Client: The target is an Lrp/AsnC family transcriptional regulator from Eubacteriales: MNNLSHKVLDILKADCRTPLEDISVMLGEDSVKIAAEIDKLQKDGVILKYMPVINWDKTDRQFVEAIIEVKVTPQKEEGFDTIAKNIYQYEEVRSVFLVSGMYDLLILAEAPTLKELALFVSEKLSVIDFVTATSTSFILKRYKQDGVIFEIPTRDRRLLVSP

The starting minibinder is: VDEDDDEDYEEFLRFLRQFLDQFGDLYRSALRALRELRAEGDDDEDDEEEEEEFEEEMAEIGERAFRRRLRAFRRRLRRR

Structure prediction before any mutation:
Amino acid sequence: MNNLSHKVLDILKADCRTPLEDISVMLGEDSVKIAAEIDKLQKDGVILKYMPVINWDKTDRQFVEAIIEVKVTPQKEEGFDTIAKNIYQYEEVRSVFLVSGMYDLLILAEAPTLKELALFVSEKLSVIDFVTATSTSFILKRYKQDGVIFEIPTRDRRLLVSP
Amino acid sequence: VDEDDDEDYEEFLRFLRQFLDQFGDLYRSALRALRELRAEGDDDEDDEEEEEEFEEEMAEIGERAFRRRLRAFRRRLRRR
């Protein structure tokens, strides 16, 4: 992956809707070349998806999210990967991480209601044979996610939009 | 007289403690979440009734999960 690729990725990470012509001006490169580079990054699996960050609290649609940490029986290296693969197949699961700490896997999951999310943990996650302990923390409020602040203090709005 | 029976009982106690710890964590966390996510509204008699219904539903979820895991535990014990 070359220097142009990294520069394009940096721009898209900050704002994935940056118009191609703006990227061209910012980098001093032909827009056809930049379009080809973005296409290559997608084909190579470097760029996987474009996703908005949504503040659901400002909508009528509600859902609940939880952080679930799982301890697994000590396994060969492939054992963690197998367990993670079984977990990320569930529609409720948004993220699965192998982590260092008291637990082995960290799972972000969501459901339309608290009851449904609790049911997911009790019926689908806790029955996995290699899981020996779980810790569940329901997310009560989202302050910042993926670099995006969900609540902007009124007195500081000029700092976020000023040139 | 049977040492296998004593070992099976101790394994059952370990199974029971593990289940209660895992489900107890889920239950306490979910109940707290119910209270905190609703607290932006009013505290009234409907809220207390909602909590009682949620606790009853969680108890049913726990009982179902326990019976499923107990059957799996007993199946493993017989294969020994």

Consultant: All structures and binding effects here are computed estimates that only experiments could confirm.

Client: The first candidate has A33G and L37F in binder helix 1. Ala33 touches the target's Leu114 and Phe138, and Leu37 its Leu140. How does it fare?

Consultant: It is inferior by the score, with no reliable docking predicted. Glycine may loosen the helix, or phenylalanine may crowd this hydrophobic patch. The starting design remains the parent sequence.

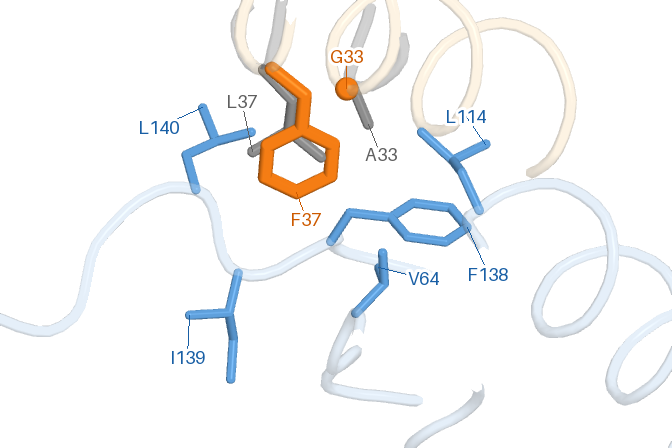
A33G and L37F near target Leu114, Phe138 and Leu140, with old side chains gray, new ones orange and target residues blue. In every panel, a dashed line is a polar contact in that particular model; the text goes by what most predictions agree on, which may be fewer bonds.

Client: What about Q22N with S29F? Binder Gln22 and Ser29 hydrogen-bond to the target strand's backbone at Thr132 and Thr136, and touch Ala133 and Phe138, respectively.

Consultant: By the score it is far inferior, and its placement is uncertain. Phenylalanine cannot make serine's hydrogen bond and may be too bulky, though the shorter Asn22 could also contribute.

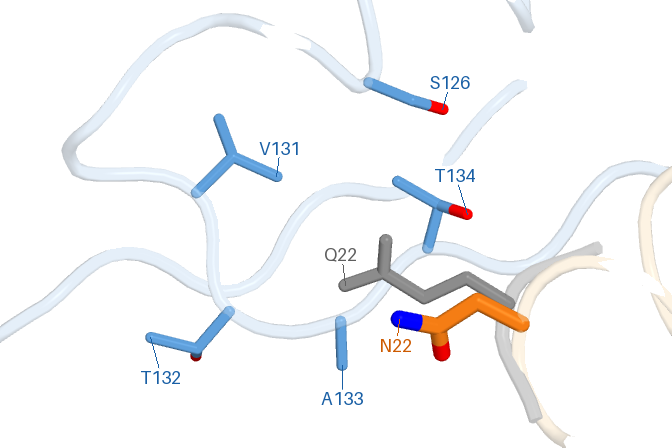
Q22N near target Thr132 and Ala133, with the variant laid onto the earlier pose.

Client: In helix 2, Met58 rests on target Ala118 and Arg68 forms a salt bridge with target Glu123. What do M58S and R68Q do?

Consultant: That candidate is inferior by the score. Ser58 makes no lasting contact, and Gln68 hydrogen-bonds to Glu123's backbone instead. Losing either the hydrophobic packing or the charge pair could explain it.

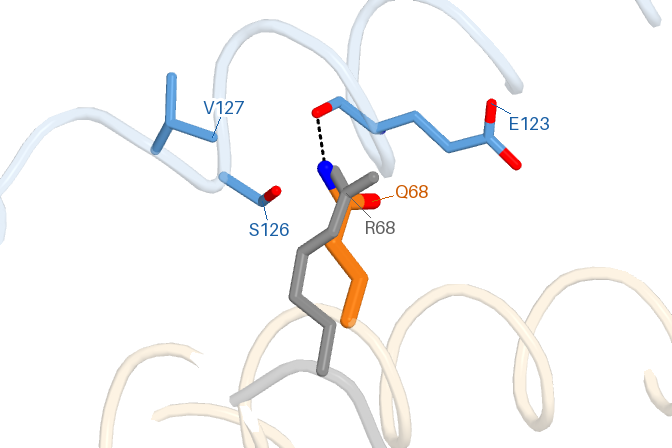
R68Q beside target Glu123, Ser126 and Val127.

Client: Take Q22D with D25Q. Gln22 meets target Thr132 and Ala133, while Asp25 touches Ser135 and hydrogen-bonds to Thr136's backbone.

Consultant: This is superior by the score and becomes the parent sequence. Asp22 keeps Ala133 and shifts its backbone hydrogen bond to Thr134. Gln25 keeps the old contacts and also packs against Thr136. Together they seem to match the strand's exposed backbone better, though binder Leu26 and Arg69 give up some packing.

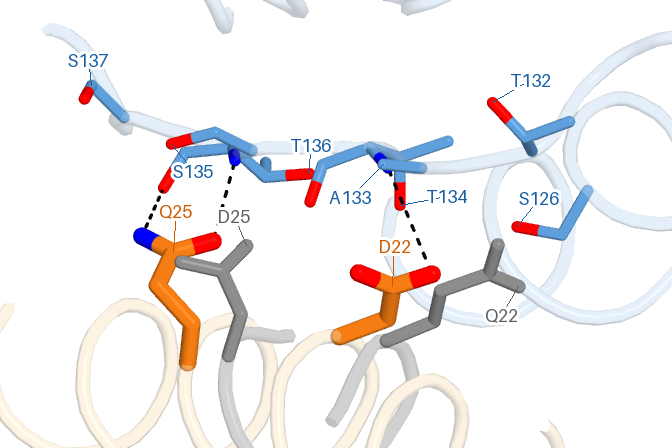
Q22D and D25Q along the target strand from Thr132 to Ser137.

Client: And D22Y with S29Y, replacing the binder's hydrogen-bond partners for target Thr134 and Thr136?

Consultant: The score marks it far inferior, and no dependable pose emerges. Two large rings probably cannot fit where short polar side chains approach the strand.

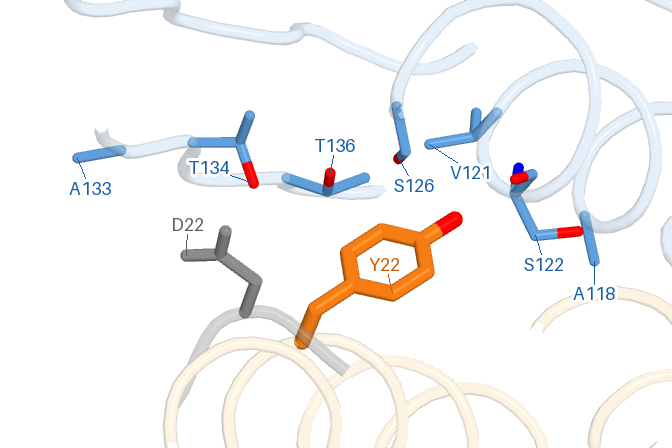
D22Y near target Ser122, Ser126 and Thr134.

Client: Binder Ala30 touches target Phe138, and Ala33 touches both Phe138 and Leu114. What happens with A30L and A33V?

Consultant: The result is inferior by the score. Leu30 adds target Leu114 and Val33 adds Leu140, but binder Gln18, Leu26 and Leu34 lose contacts with Ala133, Val121 and Leu114, respectively. The extra bulk may prop the helix away from the target.

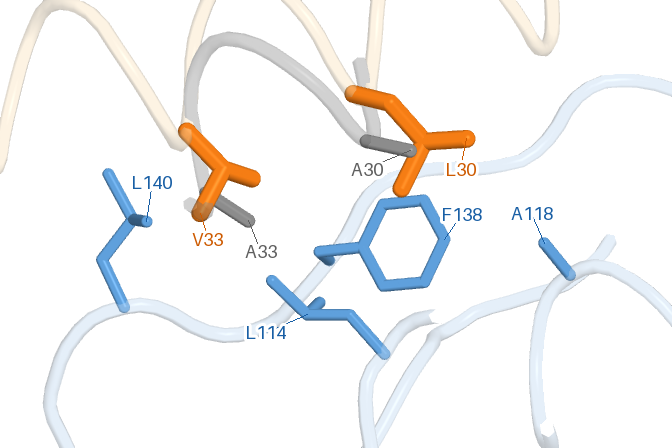
A30L and A33V against target Leu114, Phe138 and Leu140.

Client: How about A65G alone? Ala65, in helix 2, sits against target Ser122.

Consultant: The score is essentially unchanged, so the parent sequence stays. Gly65 only grazes Ser122, suggesting that alanine's methyl group adds little.

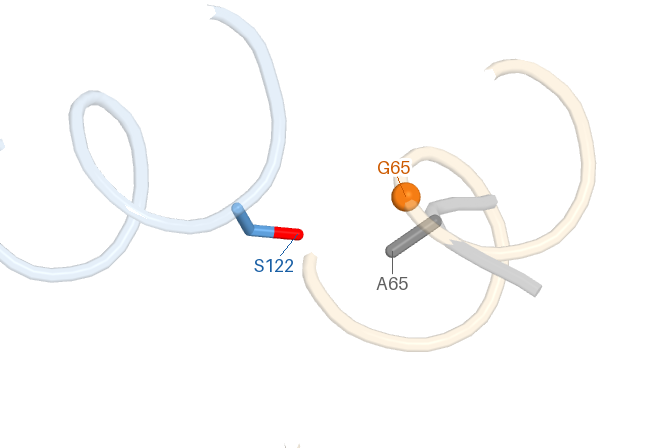
A65G beside target Ser122.

Client: Binder Arg69 only brushes target Ser126, Val127 and Thr132. What does R69Q do?

Consultant: It proves superior by the score and is carried forward. Gln69 hydrogen-bonds to Ser122's backbone and packs on Ser126, while binder Phe23 gains contact with Ser122. The shorter, neutral amide apparently finds a partner that arginine misses.

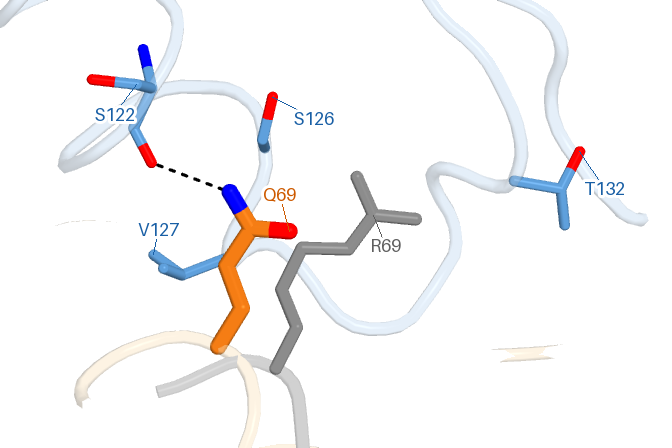
R69Q among target Ser122, Ser126, Val127 and Thr132.

Client: What of L37R, where the binder's leucine lies against target Leu140?

Consultant: It scores about level and is not kept. Arg37 trades that packing for a hydrogen bond to target Gln62, so the two interactions may be worth about the same.

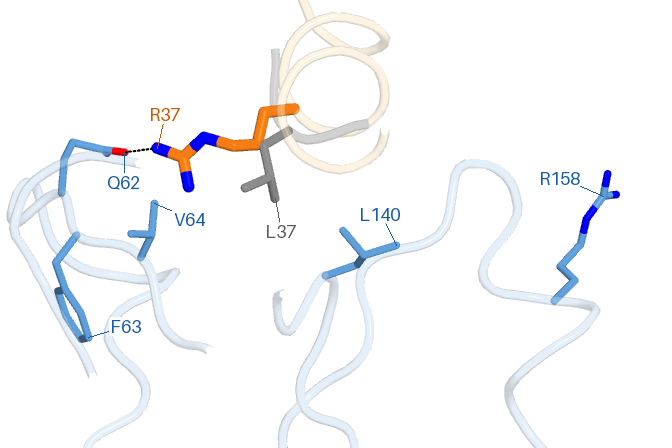
L37R near target Gln62 and Leu140.

Client: Suppose I61V accompanies A65G. Ile61 packs against target Lys115 and Leu119, and Ala65 against Ser122.

Consultant: Superior by the score, this pair joins the parent sequence. Val61 packs on Ala118 and Leu119, and its backbone hydrogen-bonds to Ser122, which Gly65 merely skims. Binder Glu60 gains a salt bridge to Lys115, Arg64 reaches Leu119 and Gln69 reaches Val127, although Phe23 and Phe54 lose contacts. Smaller residues probably let helix 2 settle closer. Since A65G alone was neutral earlier, the gain likely needs Val61, perhaps helped by the glycine.

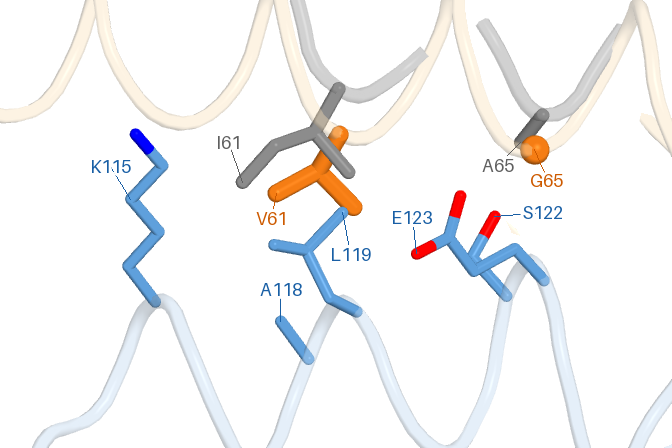
I61V and A65G facing target Ala118, Leu119 and Ser122.

Client: Consider D22Y with Q69M. Asp22 touches target Ala133 and hydrogen-bonds to Thr134's backbone; Gln69 bonds to Ser122's backbone and touches Ser126 and Val127.

Consultant: That combination is far inferior by the score. Tyr22 leaves the strand for Ser122 and Ser126, and Met69 retains only Ser126. Both hydrogen bonds disappear, and nonpolar packing seems a poor substitute.

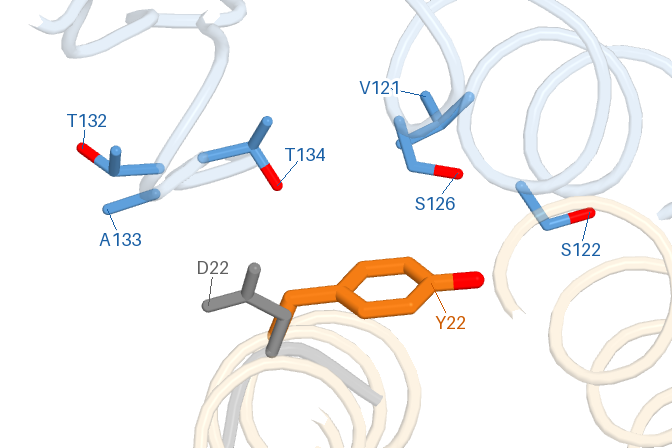
D22Y near target Ser122, Ser126, Ala133 and Thr134.

Client: Binder Glu36 leans on target Leu140, and Glu57 on Lys115. How do E36R and E57D compare?

Consultant: The score hardly moves, and neither swap is kept. Arg36 still touches Leu140, suggesting that the side chain's carbon stem matters more than its charge. Asp57 adds a salt bridge to Lys115 without evident benefit.

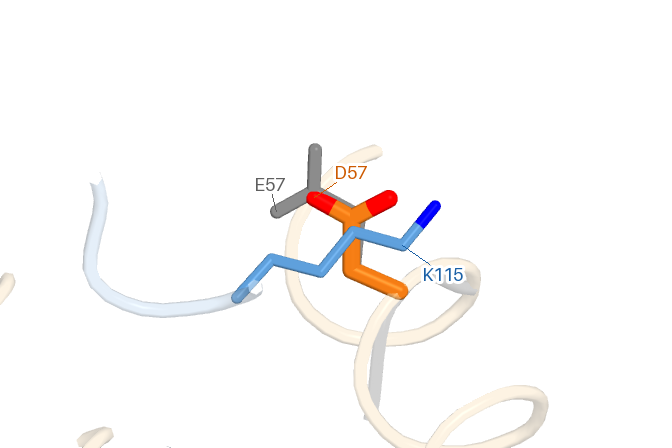
E57D beside target Lys115.

Client: And D22V with M58V? Asp22 holds target Ala133 and Thr134, while Met58 covers Ala118.

Consultant: By the score, this is far inferior. Val22 keeps only Ala133, Val58 has no stable contact, and binder Ser29 loses a hydrogen bond to Phe138's backbone. Valine likely lacks the polarity for one site and the reach for the other, though their shares are unresolved.

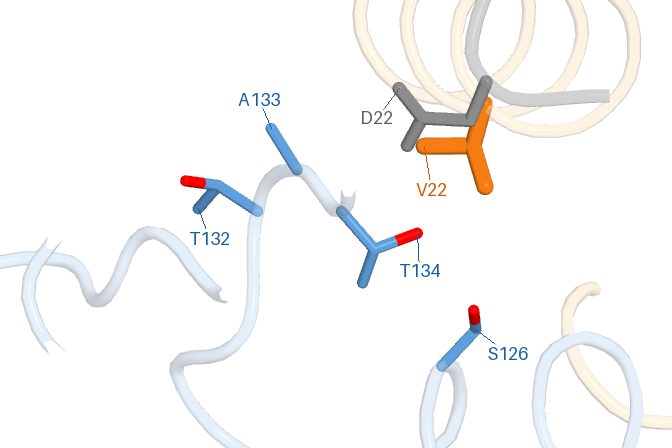
D22V near target Ala133 and Thr134.

Client: What about R74L? Arg74, in helix 2, has no persistent target contact.

Consultant: It ties with the parent sequence, which stays. Leu74 makes no lasting contact either, so the position appears to lie outside the interface.

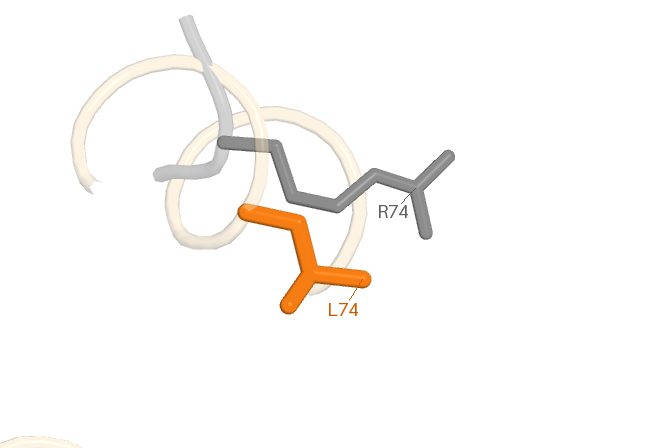
R74L, with no target residue close enough to draw.

Client: Take E57L and G65Q. Glu57 touches target Lys115, and Gly65 lightly meets Ser122 and Glu123.

Consultant: The candidate comes out far inferior by the score. Leu57 still touches Lys115 and Gln65 hydrogen-bonds to Ser122, but binder Asp22 loses packing on Thr134, Leu26 loses Ala118, and Ser29 loses its bond to Phe138. Glutamine may wedge the helices apart despite some new contacts, and removing the negative charge near Lys115 may also hurt.

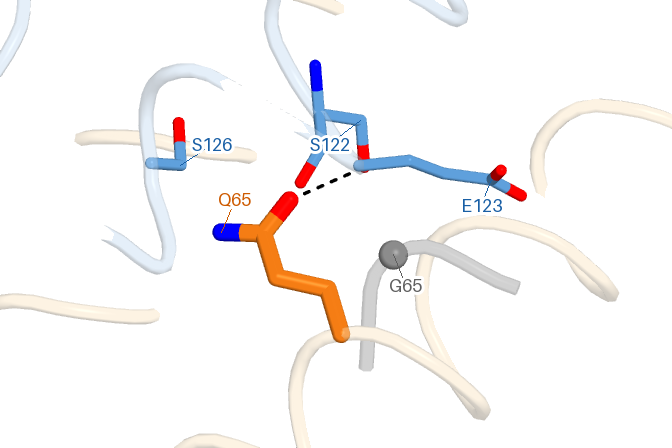
G65Q beside target Ser122, Glu123 and Ser126.

Client: How does E57D do with R64V? Glu57 meets target Lys115, while Arg64 packs on Leu119 and forms a salt bridge with Glu123.

Consultant: It is comparable by the score and is not adopted. Asp57 pairs with Lys115, and Val64 touches Leu119 and Glu123 without a salt bridge. That bridge may be dispensable, or the new one may offset it.

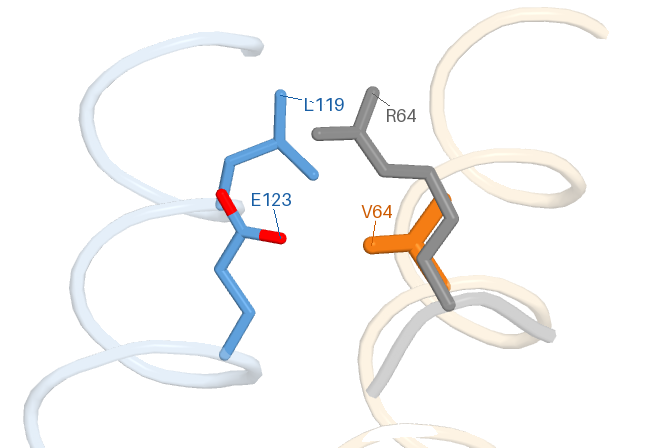
R64V against target Leu119 and Glu123.

Client: Which design is best overall?

Consultant: The one carrying Q22D, D25Q, I61V, A65G and R69Q. It is far superior to the start by the score, with a confidently predicted interface: VDEDDDEDYEEFLRFLRQFLDDFGQLYRSALRALRELRAEGDDDEDDEEEEEEFEEEMAEVGERGFRRQLRAFRRRLRRR

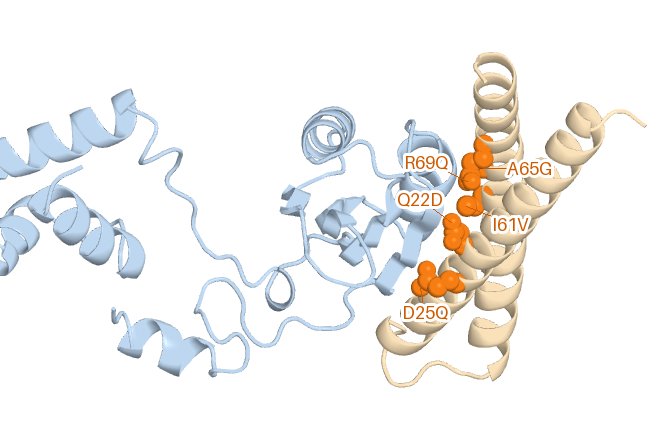
The final complex, with the target pale blue, the binder pale orange and side chains that differ from the start as orange spheres.

Client: What does this target want from a binder?

Consultant: The predictions favor polar side chains along helix 1 that hydrogen-bond to the target strand: Asp22 to Thr134, Gln25 to Thr136, and Ser29 to Thr136 and Phe138. Beside them, binder Leu26, Leu34 and the small Ala30 and Ala33 cover the hydrophobic patch around target Leu114, Ala118, Val121 and Phe138.

On helix 2, they favor Met58 reaching Ala118, compact residues at 61 and 65, acidic side chains near Lys115, and Gln69 bonding to Ser122's backbone. Binder positions 36, 37, 64 and 74 look more tolerant.

They argue against aromatic or purely hydrophobic residues at 22 and 29, extra bulk at 30, 33 and 65, and shortening Met58, though these warnings all come from paired swaps. An added contact seems to help only when the rest of the interface stays seated.